Side-chain replacements in a minibinder against a DUF2383 domain-containing protein

The target is a DUF2383 domain-containing protein, or one domain of it: MNTNTTAPNEVVKECIDTCNSLLRGELSAVETYQKAIDKFDDDVFVTQLKDLQRSHMDSVSELRKHVIEMNGNPESDSGAWGNFANGVQSAANFFGDNAALSSLEAGEAYGQKDYENALEKDIMPEARALIQTTLLPRCRRNQEILDALEEAA

The starting binder has 65 residues: MSPLQRKQLRIMEDIQRQMDEFLELPPEEGAEQAKLDAMTDFHNSIMKIIRKQAAKDAAAEAAAQ

The two are predicted to dock like this:
Amino acid sequence: MNTNTTAPNEVVKECIDTCNSLLRGELSAVETYQKAIDKFDDDVFVTQLKDLQRSHMDSVSELRKHVIEMNGNPESDSGAWGNFANGVQSAANFFGDNAALSSLEAGEAYGQKDYENALEKDIMPEARALIQTTLLPRCRRNQEILDALEEAA
Amino acid sequence: MSPLQRKQLRIMEDIQRQMDEFLELPPEEGAEQAKLDAMTDFHNSIMKIIRKQAAKDAAAEAAAQ
Repeated sequence: MNTNTTAPNEVVKECIDTCNSLLRGELSAVETYQKAIDKFDDDVFVTQLKDLQRSHMDSVSELRKHVIEMNGNPESDSGAWGNFANGVQSAANFFGDNAALSSLEAGEAYGQKDYENALEKDIMPEARALIQTTLLPRCRRNQEILDALEEAA
Repeated sequence: MSPLQRKQLRIMEDIQRQMDEFLELPPEEGAEQAKLDAMTDFHNSIMKIIRKQAAKDAAAEAAAQ
């Protein structure tokens, strides 16, 4: 009996830590989108921002599930990064609609880099596939949507 | 300095203080130098965004005089 399935090893622990770090980032995105939604009055913008927020809620669910599958304990709050990102979004909202949207886009760019950095690590094949096929493409699509919203604003 | 400009400056200073305090925290599990670099890039991007808007607002105030 000599398998990773009987006890966590360094690779599994690092994969759990990496996925929880990504999960904190996605939880932060759900929170910052809510702050932007609360700022905007226009139905078209609010609908699009809610759709973007839902995409991050999906990413949260998928990361939580994968952490559980690895026998890890999924994070439930966005931590110190979330506190900082929320303060930044509140501040950007004060500077106006375009600043608020640009702040969300900077957050998506951060998330994309976060996923790209994760792919450079020795993570489990299942986590790598989840990032490559679902989570990272979602970040790229969200940036395209925000670009269109910024042009319309 | 106008009241708007003063408030904008205070907000920018508060963001910088929050980033400095964040960087003094112990790294979270799963966070490494590449992640700290991405966080720094995010902070720099935000500062560029809000400085640009502050400059626009200051120009608009000057034009309204």

The site is mostly helical. Target residues W81, F84, V88, A91, F94, F95 and Y110 form a long hydrophobic surface, with the polar K113, D114, N117 and K121 toward one end. The binder lays two helices across it, joined by a short loop. All structures and binding effects described here are computed, not measured. Each design is built on the current lead, the best design up to that point.

The first design makes the binder replacements A34->E and I50->G. Predicted outcome: a large loss of affinity. In the starting binder, A34 rests against target N117 and hydrogen-bonds to it through the backbone, while I50 meets target F95. The variant cannot be placed reliably on the target. Glutamate may crowd a close approach, and glycine removes a hydrophobic side chain and tends to destabilize helices, so either could be responsible.

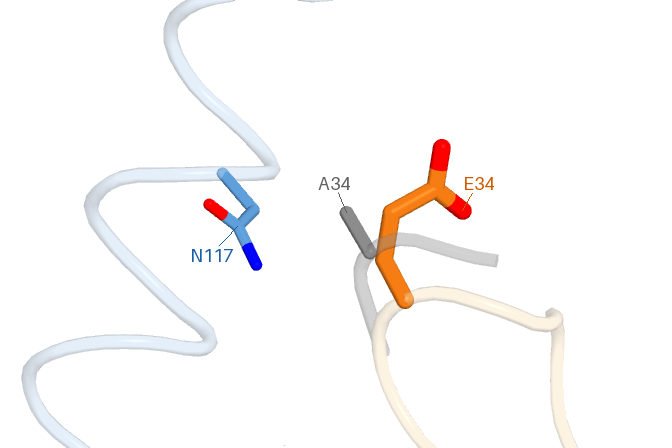
A34->E beside target N117, with the old side chain in gray, the new one in orange and the target in blue. Dashes in these pictures mark polar contacts in a single prediction; the discussion ignores those that don't recur across predictions.

Per the model, P26->M probably boosts affinity for the target. Neither residue makes a lasting target contact from this position late in the binder's first helix. Nearby, a repulsive pairing of binder E29 with target D17 disappears, but so do the salt bridge from binder E28 to target R24 and the backbone hydrogen bond from binder G30 to target K121. The contacts offer no clear explanation, though removing a proline may help the helix form. This design becomes the current lead.

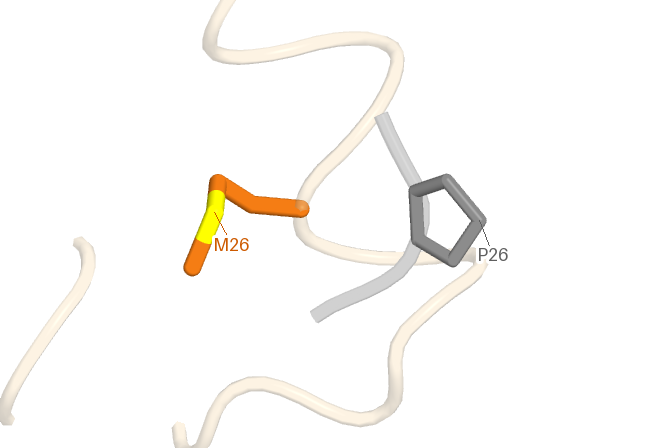
P26->M, with the old binder laid onto the new pose and no target residue near enough to draw.

On this prediction, F42->S with I50->V would make binding much weaker. Binder F42, in the second helix, lies among target W81, F84, V88, A106, G107 and Y110, and binder I50 touches target F95. No dependable pose emerges for the variant. Small, polar serine would probably leave the hydrophobic pocket unfilled, although the shorter valine may also contribute.

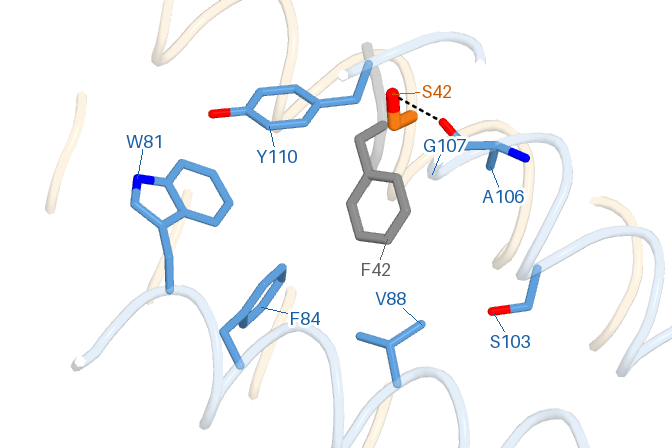
F42->S among target W81, F84, V88, S103, A106, G107 and Y110.

Grafting M19->F and I50->L onto the current lead is predicted to improve its grip on the target. In the binder's first helix, F19 keeps methionine's contact with target F84, now pairing two aromatic side chains. In the second, L50 retains target F95 and also reaches A92. Binder I15 and K35 gain packing against target F84 and D114, respectively. A closer hydrophobic fit is a plausible reason, but the credit cannot be divided. Both replacements are carried forward.

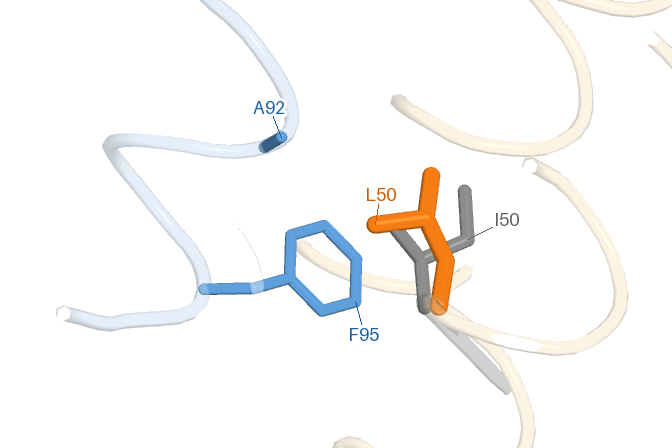
I50->L beside target A92 and F95.

The next design pairs E32->D with F42->Y. Predicted outcome: essentially no change in affinity. In the current lead, loop residue E32 forms a salt bridge with target K121, which the shorter aspartate preserves. Binder Y42 touches the same pocket residues as phenylalanine did. Keeping the charge and the ring seems to keep the interactions, and the lead stays as it is.

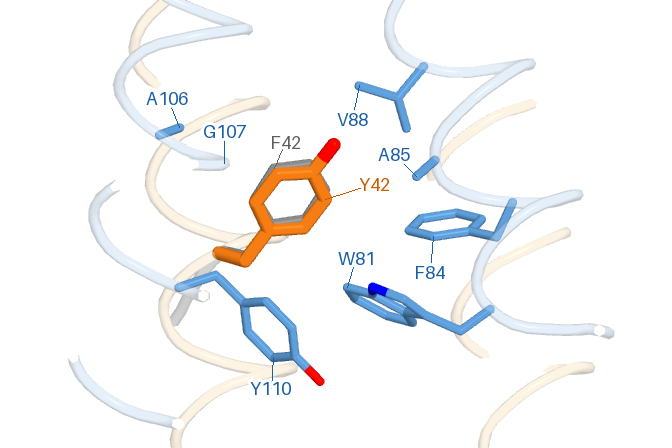
F42->Y among target W81, F84, A85, V88, A106, G107 and Y110.

Per the model, Q18->Y with F42->I probably lowers affinity sharply. Binder Y18 keeps glutamine's contact with target F84 and adds N83, but binder I42 reaches only A106 and Y110 of the target pocket. Binder I15 also loses target F84, and binder A34 loses target N117. A short, branched side chain probably fills the pocket poorly, though an effect of the new tyrosine cannot be excluded.

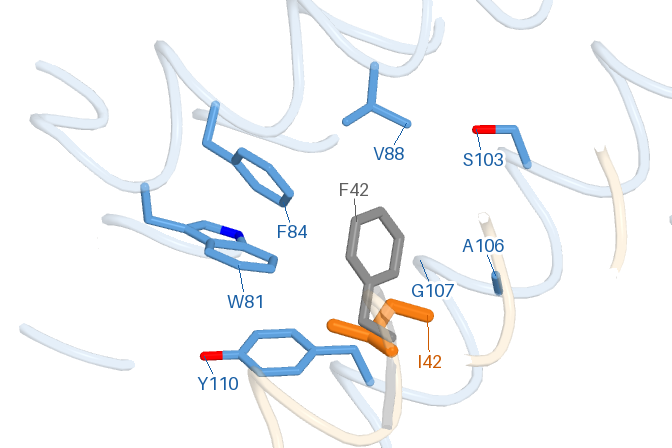
F42->I among target W81, F84, V88, S103, A106, G107 and Y110.

On this prediction, I15->L would make binding no different. This first-helix position keeps its contact with target A91 and trades target F84 for V88. The two side chains match in size and hydrophobic character, so the exchange appears to be an even one. The lead retains isoleucine.

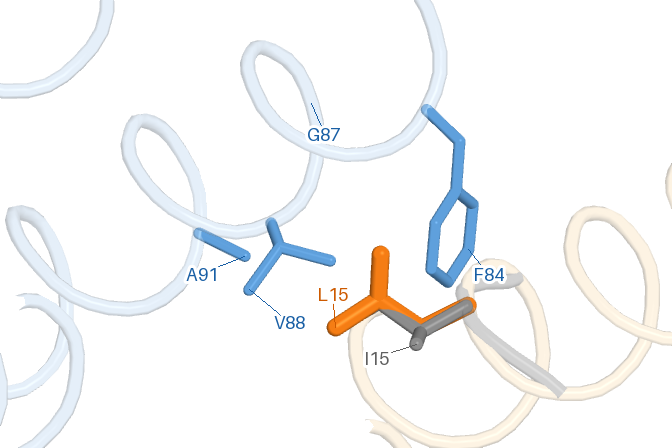
I15->L beside target F84, G87, V88 and A91.

Putting A38->M into the current lead is expected to loosen its grip greatly. Binder A38 sits against target Y110 and K113, and with methionine there the model finds no convincing bound arrangement. Because this replacement stands alone, the loss belongs to it. The likely reason is that the second helix runs close to the target here, leaving room for a methyl group but not a long side chain.

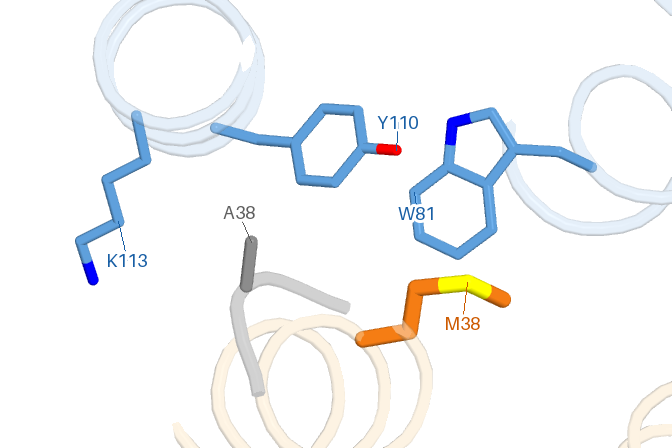
A38->M, with the variant laid onto the earlier design's pose, beside target W81, Y110 and K113.

Another design combines F42->L and I46->E. Predicted outcome: a large loss of affinity. Binder L42 holds on to target W81, A106 and Y110 but gives up F84, V88 and G107. Binder E46 touches target V88 and S103, as isoleucine did, and adds a hydrogen bond to S103. Elsewhere, binder Q53 gains target A99 and binder I15 loses target A91. One hydrogen bond probably cannot repay an underfilled pocket together with a charge placed against hydrophobic surface.

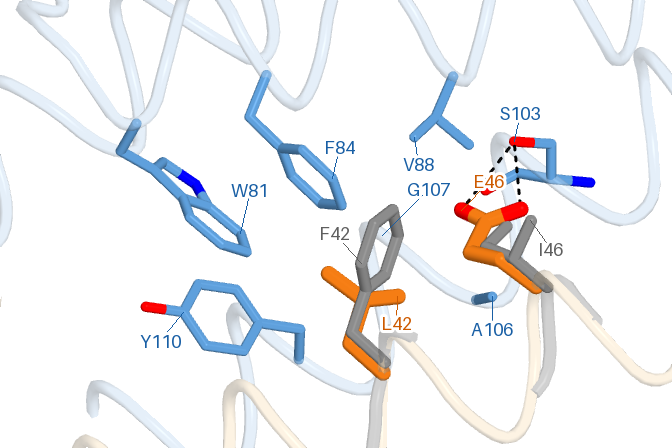
F42->L and I46->E among target W81, F84, V88, S103, A106, G107 and Y110.

Per the model, F42->Y on its own probably does not alter affinity. Like phenylalanine, the tyrosine contacts target W81, F84, V88, A106, G107 and Y110. This agrees with the earlier paired design and suggests that the ring does the work, while the hydroxyl is merely tolerated. The lead keeps F42.

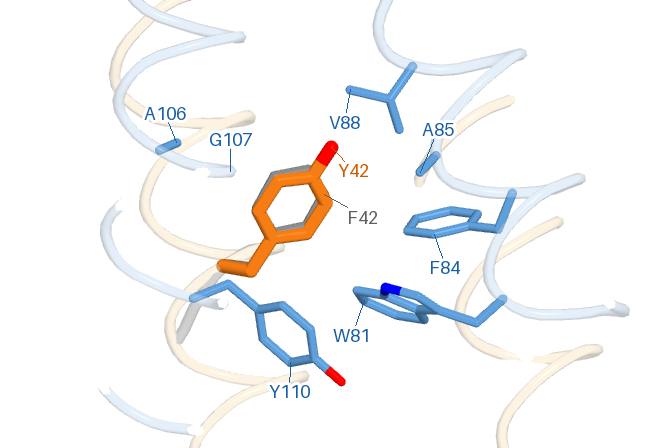
F42->Y surrounded by target W81, F84, A85, V88, A106, G107 and Y110.

On this prediction, Q18->M with F22->Y would make binding far weaker. In the lead's first helix, Q18 lies against target F84, and F22 against target A80, W81 and F84. The variant's placement is too uncertain to yield new contacts. The added hydroxyl might be awkward on this hydrophobic patch, but the cause remains unresolved between the two replacements.

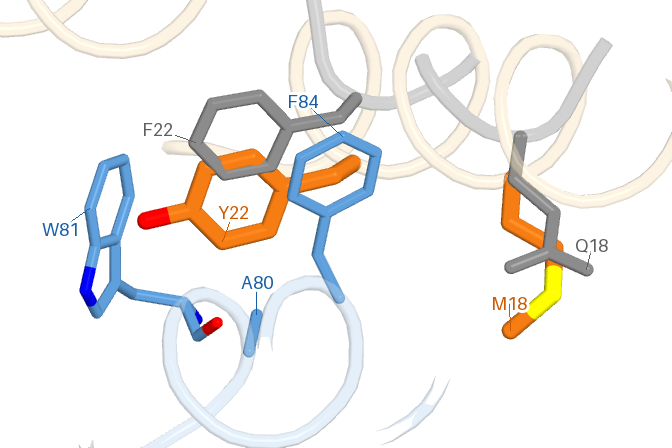
F22->Y and Q18->M beside target A80, W81 and F84.

Grafting L4->M and F42->M onto the current lead loosens its modelled grip. Near the binder's N-terminus, M4 touches target F94 just as leucine did. Binder M42 keeps target W81, A106, G107 and Y110 but loses F84 and V88, while binder I46 picks up target A106. The contacts point toward position 42, where flexible methionine seems only a partial substitute for a ring.

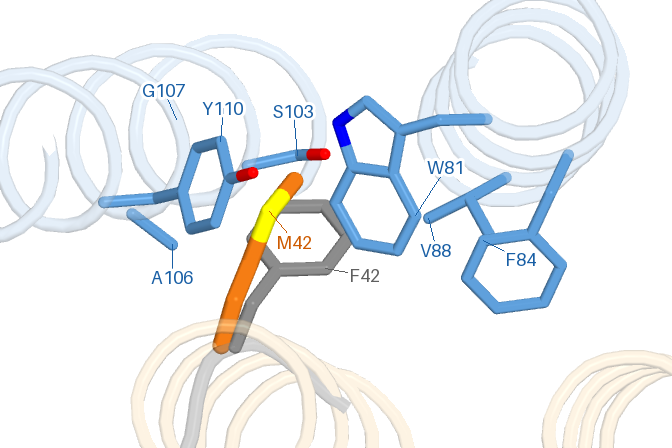
F42->M among target W81, F84, V88, S103, A106, G107 and Y110.

The next design carries M39->F and Q53->Y, both in the second helix. Predicted outcome: no appreciable change in affinity. Binder F39 meets target W81 and Y110, as methionine did, and binder Y53 extends the contact with target F95 to N98 and A99. Meanwhile, the salt bridge between binder D41 and target K113 is lost. Gains and losses may cancel, and neither replacement is kept.

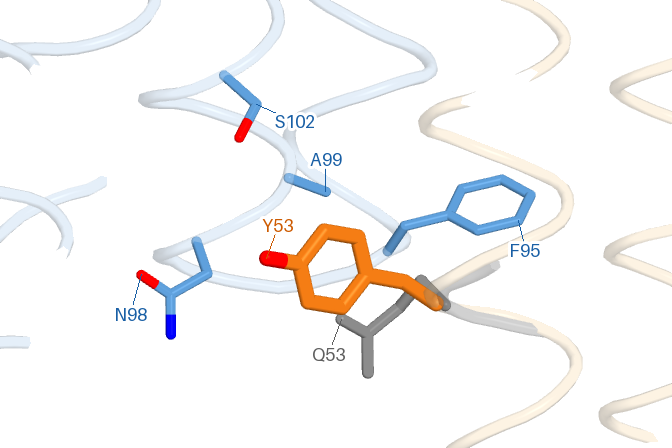
Q53->Y beside target F95, N98, A99 and S102.

Per the model, L4->W with H43->V probably leaves affinity where it was. For all its size, binder W4 still touches only target F94. Binder V43 settles against target F84, which histidine only grazed, but binder F42 loses that same partner, while binder F19 gains target W81. The packing seems to be redistributed without net benefit, so the lead is unchanged.

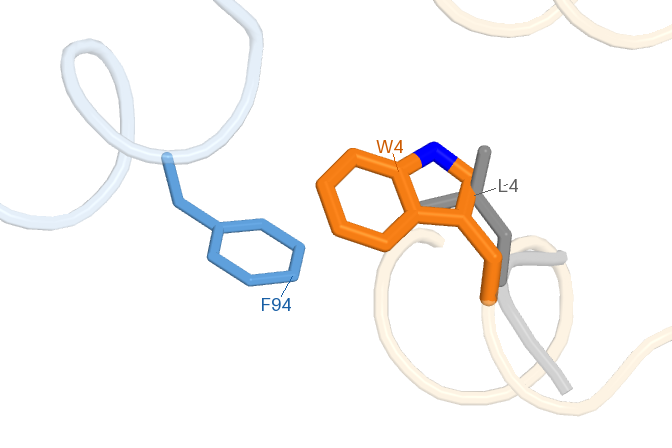
L4->W beside target F94.

On this prediction, E32->Q with A34->V would weaken binding severely. Uncharged Q32 in the binder loop loses the salt bridge to target K121. Binder V34 only brushes target N117, without the backbone hydrogen bond that alanine made, and binder K35 stops packing against target D114. Branched valine may disturb the start of the second helix, but this design alone cannot separate that from the lost charge.

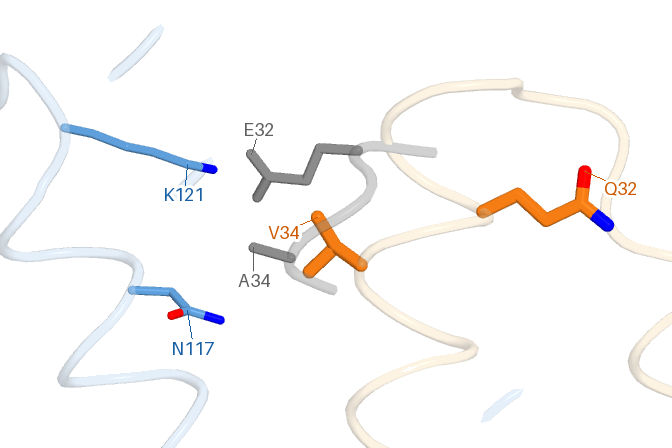
A34->V and E32->Q beside target N117 and K121.

Adding E32->S to the current lead leaves its computed grip about the same, and the replacement is not kept. Serine also gives up the salt bridge to target K121, so that pairing appears dispensable, as salt bridges exposed to water often are. By inference, A34->V is the likelier cause of the preceding loss.

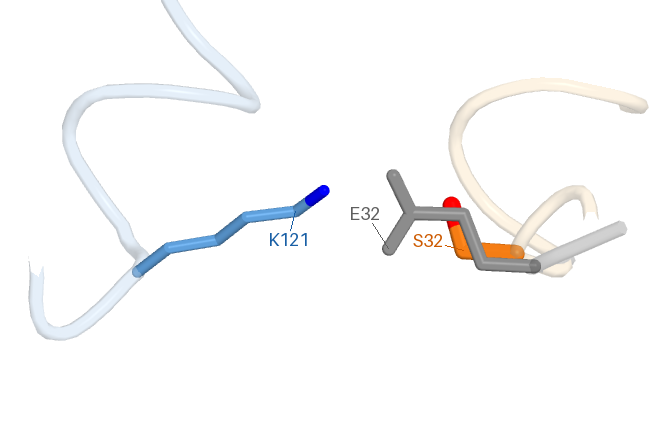
E32->S beside target K121.

The next design makes the replacement P27->K. Predicted outcome: a gain of affinity. Neither proline nor lysine stays in touch with the target from this spot near the end of the first helix, and the only contact change is that binder A34 no longer packs against target N117. The contacts do not explain the gain. As at position 26, removing proline may favor a better-formed helix. This design becomes the current lead.

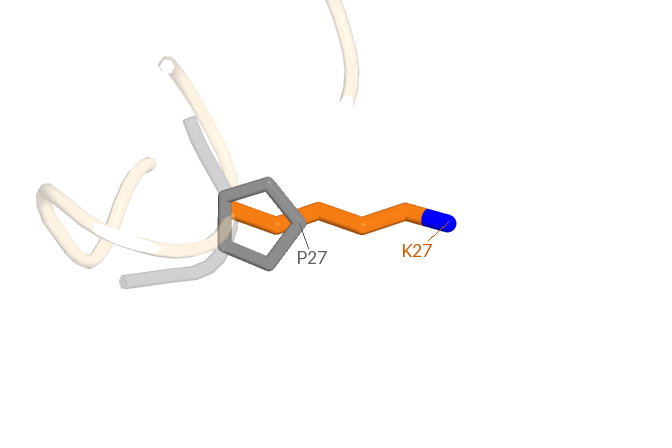
P27->K, with no target residue near enough to draw.

Per the model, F22->A probably has little effect on affinity. Binder A22 keeps target F84 but loses A80 and W81, and binder I15 loses target F84. However, binder L25 now reaches target A80, and binder M26 reaches both A80 and W81. These neighbors may compensate for the missing ring. The lead retains F22.

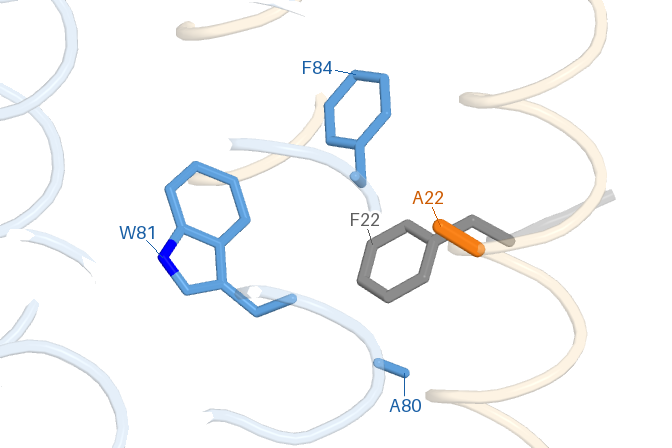
F22->A beside target A80, W81 and F84.

The best design overall carries M19->F, P26->M, P27->K and I50->L. Its interface is modelled with confidence, and it is predicted to bind far better than the starting binder.

Its sequence is: MSPLQRKQLRIMEDIQRQFDEFLELMKEEGAEQAKLDAMTDFHNSIMKILRKQAAKDAAAEAAAQ

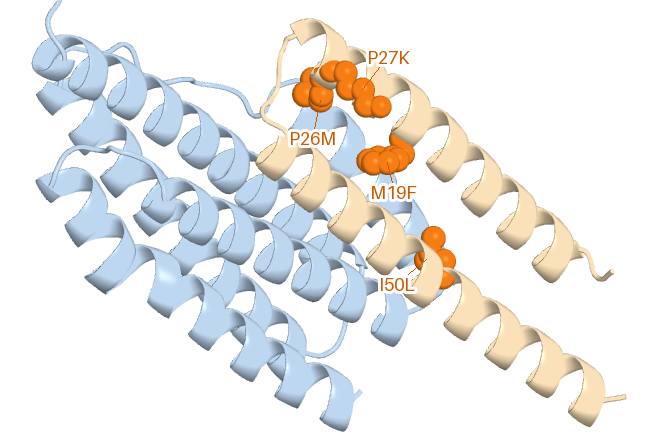
The whole final complex, with the target in pale blue, the binder in pale orange and the side chains that differ from the start as orange spheres.

Against this target, the predictions favor a binder with phenylalanine or tyrosine at position 42, filling the pocket lined by target W81, F84, V88 and Y110. Hydrophobic side chains at binder positions 11, 15, 39, 46 and 49 extend that core, and F19 and L50 are favored as a pair, facing target F84 and the A92 and F95 patch. Alanine is preferred at binder position 38 and probably at 34. At the polar edge, binder K35 and D41 pair with target D114 and K113, while the charge at binder position 32 appears optional.

The predictions disfavor proline at binder positions 26 and 27 and a long side chain at 38. With less certainty, because these replacements come with partners, they also argue against a nonaromatic residue at 42, a negative charge at 46, glycine at 50 and the combination of M18 with Y22. Larger aromatic side chains at binder positions 4, 39 and 53 bring no predicted gain in the combinations tried.